Biochemist: Which surface of the target, a PLAT domain-containing protein from seed plants, does this 72-residue minibinder cover?

Target: MGTRVNDHHLLFFFALILSSAIVAQSDDCVYTVYVRTGWIMKAGTDSIISLTLYSEDGDYMEISNLETWGGLMEDGHDYFERTNLDIFSGRGRCLKTAVCAMNLTSDGSGPHHGWYCDNVEVTSTGAHISCAQKQFSVGQWIALDSPPYELTAIRNECPSDLKNHRKDQQQQQIPSDLGHLTDT

Starting binder: MSRLVQIIFRRNEDGEIEKLHYRKLEPGIAQRSIEPDRILAKRLEGDEVIVVARESVPEERILEAVRKVLDQ

A model of the two together, with the target as the first chain:
């Protein structure tokens, strides 16, 4: 009882077909990110900018350094300078639903460490999903020395999170009678 | 103005350039400020190049940019 050459060729042929199918299914999602730095005085930064994208249920995709991950601008381009539209594109894991939230963070490093970001726009695509687009208004400093004195801007526009925030606000308003008693 | 396309190219073992990914991007506000003939290209890991350009840009110009990136 021996292994036939035809059986080995057939297994090899099927493995090649399976490998092609695996490659087609293993395509990650491809993201394009557009970041507008504001025109305000000293808006630009030399800091490392990271972006985490979220879908519903807390599924996420992390980009620890936008520039090295996917910077598309020409060689020698100074990313995140005043008035820039910087464009980034790269592969990332697919999210289960459309992007609805983000965490935009500066590491605060370098000589120009404050940053004013106007907005972030994201386009996501993949072999098995439709192209989707989401824009986040930022319109704030991401800096320790300018209000709101934070290196992170969070935008959460996921529907389920809005419902939970309303519930929490209503619970916090119940103790208002206790504040009255402490004034005397 | 034509829509942006996002393309990933790879140079295969025979030296030919093949498309691994091609998608038209949903329109947005940021995209309107990109010049019509602009080609944005970056080398990914290995012999892959990602390109963002308008659909109206001739493919021969895109491939020229891809080869330039791969030959750097």
């Amino acid at each position: 009882m021996g292994t036939r050459v035809n059986d080995h060729h057939l297994l090899f042929f099927f493995a090649l077909i399976l490998s092609s199918a695996i490659v087609a299914q293993s395509d990650d999602c491809v993201y394009t990110v557009y970041v507008r730095t504001g025109w305000i005085m000293k808006a630009g930064t030399d800091s490392i900018i990271s972006l985490t994208l979220y879908s519903e249920d807390g599924d996420y995709m992390e980009i620890s350094n936008l520039e090295t991950w996917g910077g598309l601008m020409e060689d020698g381009h100074d990313y995140f300078e005043r008035t820039n539209l910087d464009i980034f594109s790269g592969r990332g894991r697919c999210l289960k639903t459309a992007v609805c939230a983000m965490n935009l963070t500066s590491d605060g490093s370098g000589p120009h460490h404050g940053w004013y970001c106007d907005n972030v726009e994201v386009t996501s695509t993949g072999a098995h999903i439709s192209c989707a687009q989401k824009q986040f208004s930022v319109g704030q400093w991401i800096a320790l020395d300018s209000p709101p004195y934070e290196l992170t801007a969070i935008r959460n526009e996921c529907p389920s999170d809005l419902k939970n925030h309303r519930k929490d606000q209503q619970q916090q308003q119940i103790p208002s009678d206790l504040g009255h008693l402490t004034d005397t | 103005m034509s829509r942006l396309v996002q393309i990933i190219f790879r140079r295969n073992e025979d030296g030919e350039i093949e498309k691994l990914h091609y998608r038209k991007l949903e329109p947005g506000i940021a995209q309107r400020s990109i010049e019509p003939d602009r080609i944005l290209a970056k080398r990914l890991e290995g012999d892959e190049v990602i390109v963002v350009a308008r659909e109206s840009v001739p493919e021969e110009r895109i491939l020229e940019a891809v080869r330039k990136v791969l030959d750097q």

Structural biologist: Mostly a face of beta strands and its flanking loops. Every structure and binding change here is a computed prediction, not an observation.

Biochemist: In round one, what is the net effect of giving the binder valine in place of Ile8, isoleucine in place of Ala30 and arginine in place of Lys42?

Structural biologist: A predicted loss in binding, so the start remains the running best. Ile30 and Arg42 reach more of the target, but the shorter Val8 leaves target Val30 and Arg91, which may outweigh that.

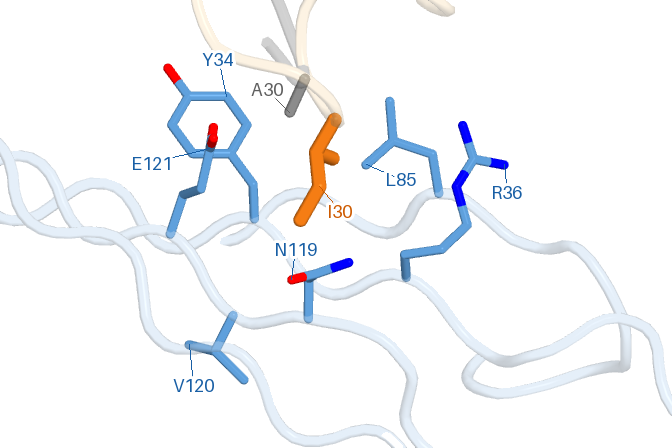
Isoleucine (orange) in place of Ala30 (gray), with target Tyr34, Arg36 and Leu85 (blue). Each close-up shows one of several predicted models, with close polar atoms joined by dashes; the description keeps to bonds found in a majority of the models.

Biochemist: Do lysine in place of His21, glutamate in place of Pro27 and leucine in place of Gln31 improve or worsen binding?

Structural biologist: They worsen predicted binding greatly. Strand position 21 loses target Val30, and leucine cannot keep the loop's hydrogen bond to target Tyr34. Position 27 stays peripheral.

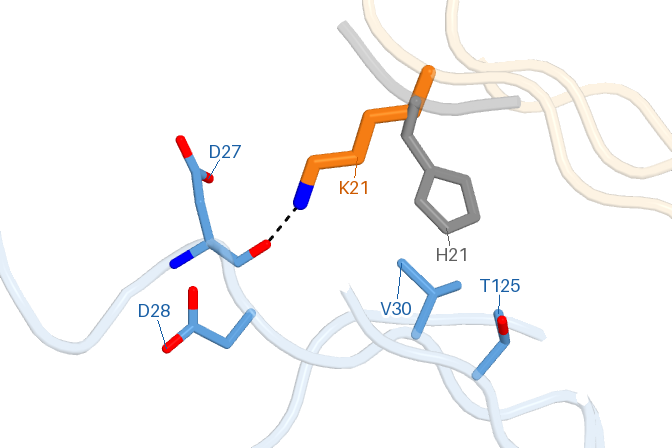
Lysine in place of His21, with target Asp28 and Val30.

Biochemist: Is it true that methionine in place of Glu26 and leucine in place of Ile50 leave binding unaffected?

Structural biologist: No, predicted binding rises, and both carry forward. Loop residue Met26 adds target Ala132 to Cys131 and Gln133, while strand residue Leu50 reaches target Leu72 as well as Ser89. Either nonpolar addition could help.

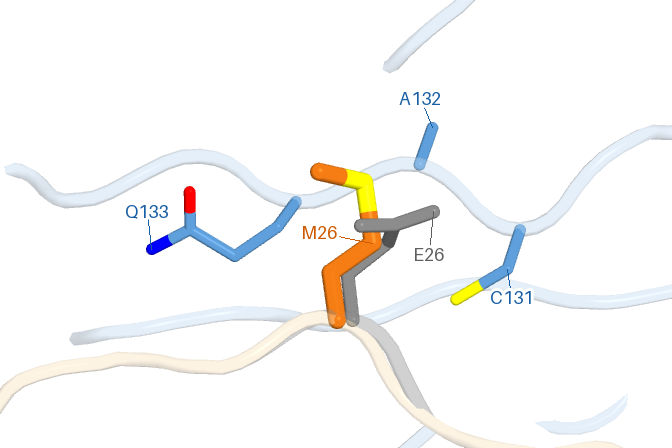
Methionine in place of Glu26, with target Cys131, Ala132 and Gln133.

Biochemist: Do lysine in place of Asn12 and lysine in place of His21 strengthen or weaken the complex?

Structural biologist: They weaken the modelled complex sharply. Position 12 makes no lasting contact either way, so suspicion falls on Lys21, which gives up target Val30 and a hydrogen bond to Thr125, merely grazing Asp28.

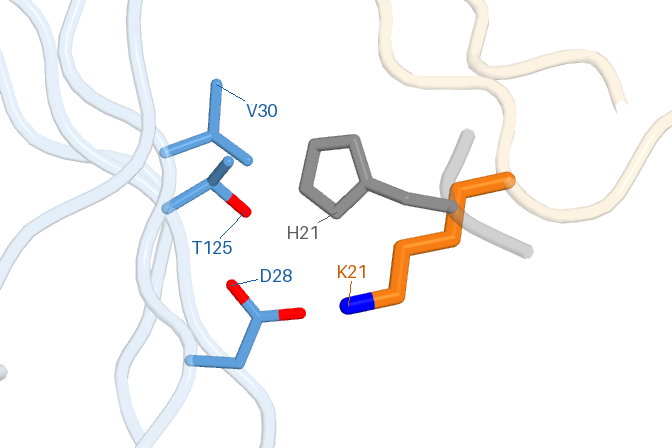
Lysine in place of His21, with target Asp28, Val30 and Thr125.

Biochemist: What happens to binding with proline in place of Arg23 and leucine in place of Ile29?

Structural biologist: It likely falls a long way. Proline loses arginine's hydrogen bonds to the backbone of target Gly126 and Ala127, and may distort its own strand. Leu29 preserves the loop's backbone bond to target Glu121.

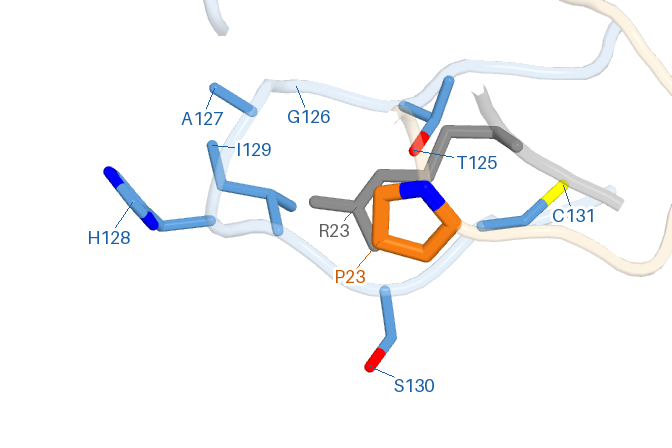
Proline in place of Arg23, with target Thr125, Gly126 and Ala127.

Biochemist: Consider alanine in place of Leu25 and asparagine in place of Leu50. Do they raise, lower or preserve binding?

Structural biologist: They lower predicted binding steeply. Ala25 no longer reaches target Thr123, and Asn50 hydrogen-bonds to target Ser89 but abandons Leu72. Lost nonpolar contact is a plausible cause.

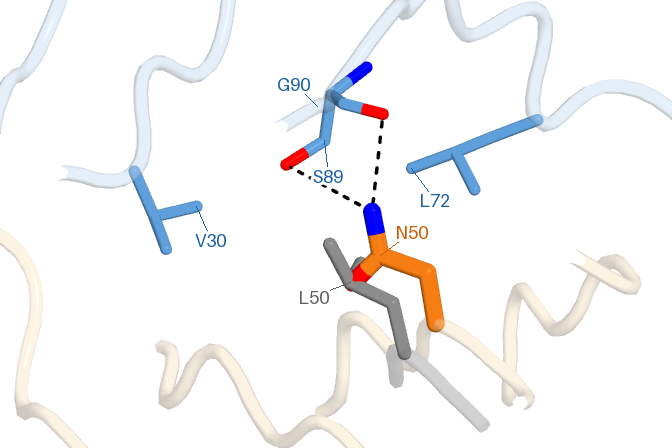
Asparagine in place of Leu50, with target Leu72 and Ser89.

Biochemist: What is the net effect of glutamate in place of Gln6 and phenylalanine in place of Arg23?

Structural biologist: A predicted gain, and both strand edits join the running best. The binder shifts, and position 6 swaps hydrogen bonds with target Thr32, Ser89 and Thr125 for ones with Tyr34 and Thr123. Phe23 forgoes arginine's hydrogen bonds and lies against target Thr123, Cys131 and Gln133. Their contributions cannot be separated.

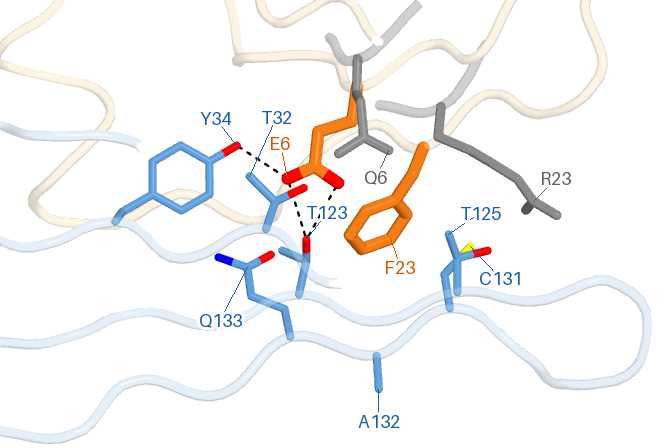
Glutamate in place of Gln6 and phenylalanine in place of Arg23, with target Tyr34, Thr123 and Cys131.

Biochemist: Do lysine in place of His21, glutamate in place of Met26 and isoleucine in place of Leu50 improve or worsen binding?

Structural biologist: They improve predicted binding, and all are kept. Glu26 loses side-chain contact with target Gln133, and Ile50 with target Leu72. Lys21 trades target Thr125 and Cys131 for a hydrogen bond to Gly126's backbone. The shifted binder may suit lysine because histidine's contact with target Val30 is already gone.

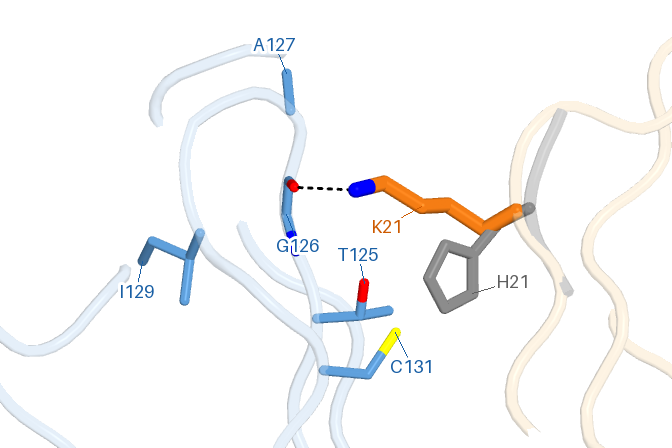
Lysine in place of His21, with target Thr125, Gly126 and Cys131.

Biochemist: Is binding unaffected by leucine in place of Phe23, glutamine in place of Leu44 and tryptophan in place of Ile50?

Structural biologist: No, it is predicted to drop. Leu23 loses target Thr123, Ala132 and Gln133, and strand residue Gln44 leaves target Val30 and Gly90. Trp50 covers that pair, apparently without compensating.

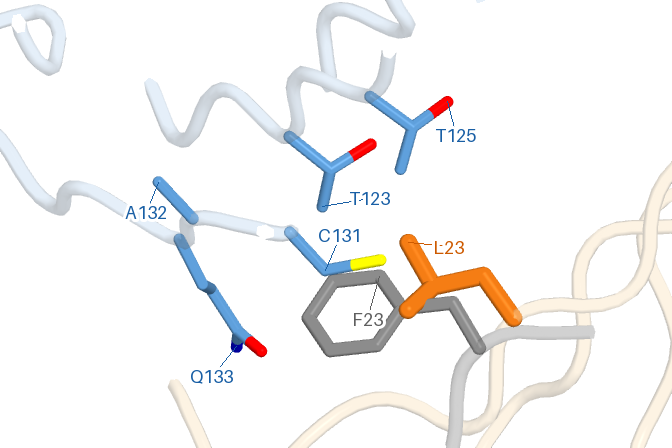
Leucine in place of Phe23, with target Thr123, Cys131 and Gln133.

Biochemist: Do tyrosine in place of Phe23 and lysine in place of Ile29 strengthen or weaken the complex?

Structural biologist: Neither, by prediction, so the running best stands. Tyrosine retains most ring contacts and hydrogen-bonds to target Gln133, while Lys29 loses the backbone bond to target Glu121. The effects may cancel.

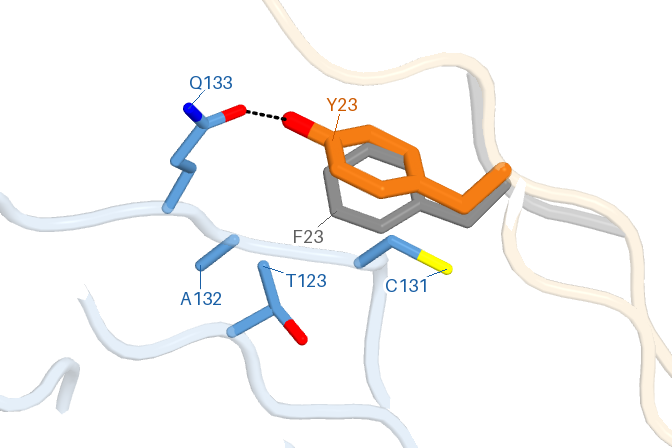
Tyrosine in place of Phe23, with target Thr123 and Gln133.

Biochemist: What happens with glutamine in place of Ile34 and arginine in place of Leu44?

Structural biologist: Binding likely goes down. The polar Gln34 loses the loop's hold on target Leu85 and Ile87. Arg44 keeps target Val30 but brings positive charge near Arg91, probably repelling it.

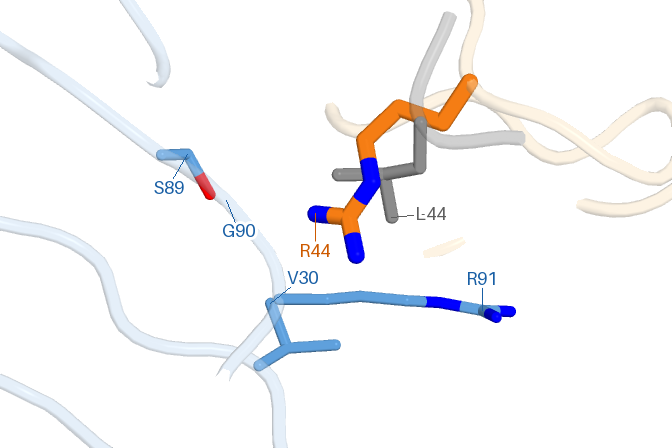
Arginine in place of Leu44, with target Val30 and Arg91.

Biochemist: Consider leucine in place of Phe23 and methionine in place of Lys42. Is binding raised, lowered or preserved?

Structural biologist: Predicted binding is much lower, and the binder shifts. Leu23 loses target Ala132 and Gln133. Methionine cannot supply the strand lysine's hydrogen bond to target Ser89's backbone, and also leaves Gly70.

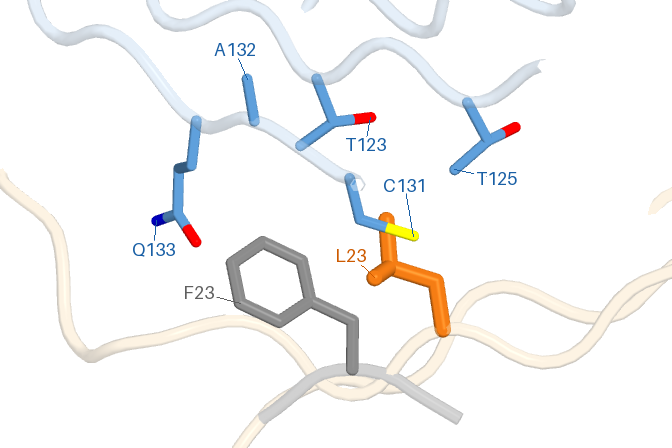
Leucine in place of Phe23, with target Thr125, Ala132 and Gln133.

Biochemist: What is the net effect of phenylalanine in place of Leu25, proline in place of Glu45 and aspartate in place of Glu48?

Structural biologist: Essentially none is predicted, and they are not kept. Phe25 retains target Thr123 and Gln133 but loses Tyr34. Pro45 gains contact with target Arg91, and Asp48 maintains the salt bridge to it.

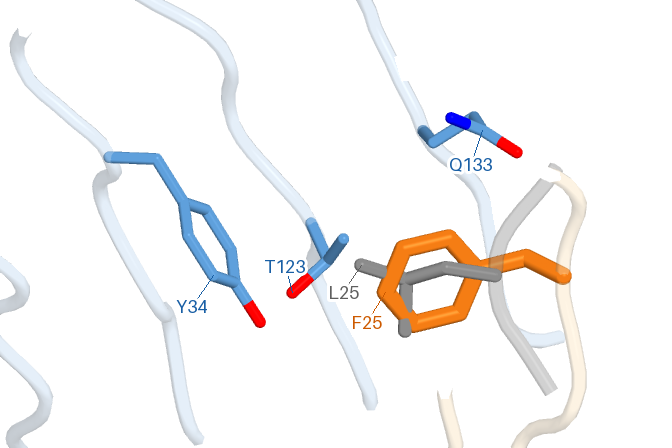
Phenylalanine in place of Leu25, with target Tyr34, Thr123 and Gln133.

Biochemist: Do phenylalanine in place of Leu44 and aspartate in place of Glu48 improve or worsen binding?

Structural biologist: Neither; the prediction looks neutral, so the running best stays. The salt bridge survives, and the larger Phe44 adds target Ser89 and Arg91 without evident benefit.

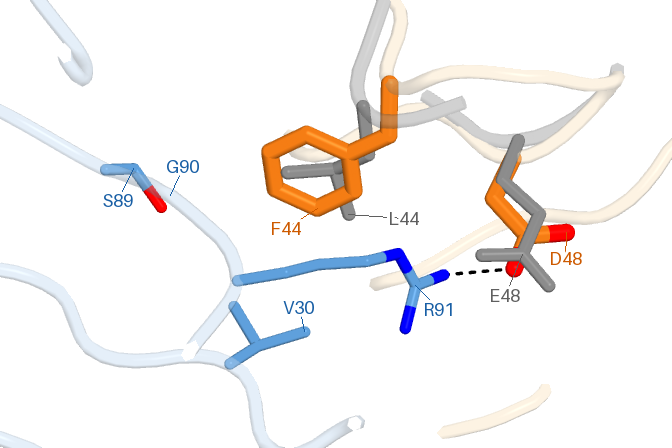
Phenylalanine in place of Leu44 and aspartate in place of Glu48, with target Val30 and Arg91.

Biochemist: Do serine in place of Gly28 and glutamine in place of Glu48 leave binding unaffected?

Structural biologist: Yes, essentially, as computed. Ser28 hydrogen-bonds to target Glu121 while binder Ile29 stops doing so. Gln48 holds target Arg91 by a hydrogen bond, suggesting the salt bridge is dispensable.

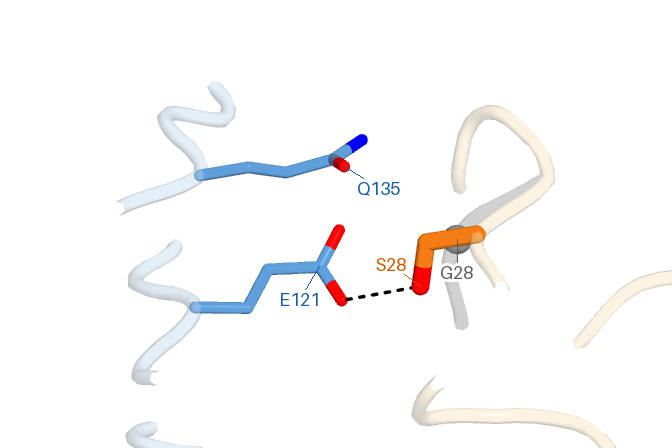
Serine in place of Gly28, with target Glu121 and Gln135.

Biochemist: Which design ranks best overall?

Structural biologist: Round eight's, which differs from the start by Glu6, Lys21 and Phe23. It is predicted to bind far better, with a confidently modelled interface.

Its sequence: MSRLVEIIFRRNEDGEIEKLKYFKLEPGIAQRSIEPDRILAKRLEGDEVIVVARESVPEERILEAVRKVLDQ

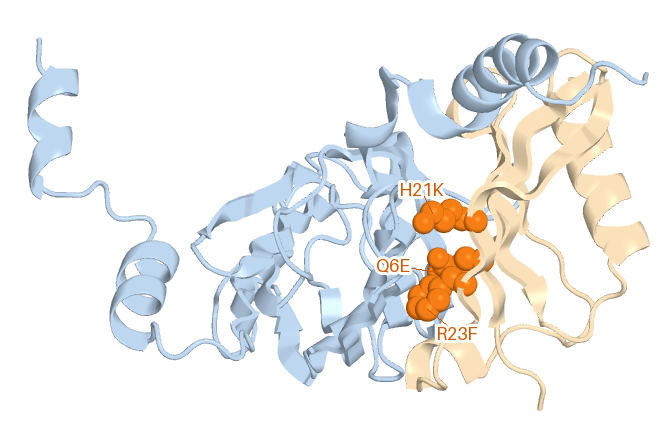
The final complex, target pale blue and binder pale orange, with side chains differing from the start as orange spheres.

Biochemist: What does this target want from a binder?

Structural biologist: Grouped edits make single positions uncertain, but the predictions favor an aromatic ring at binder position 23 against target Thr123, Cys131 and Gln133, together with binder Glu6 bonding to target Tyr34 and Thr123. Binder Lys21 appears in a winner only alongside that pair.

They also favor nonpolar side chains at binder positions 8, 25, 34, 44 and 50, lysine at 42 for target Ser89's backbone, and an acid or amide at 48 for target Arg91. They argue against proline or leucine at 23, shrinking those nonpolar side chains or making them polar, and positive charge at 44.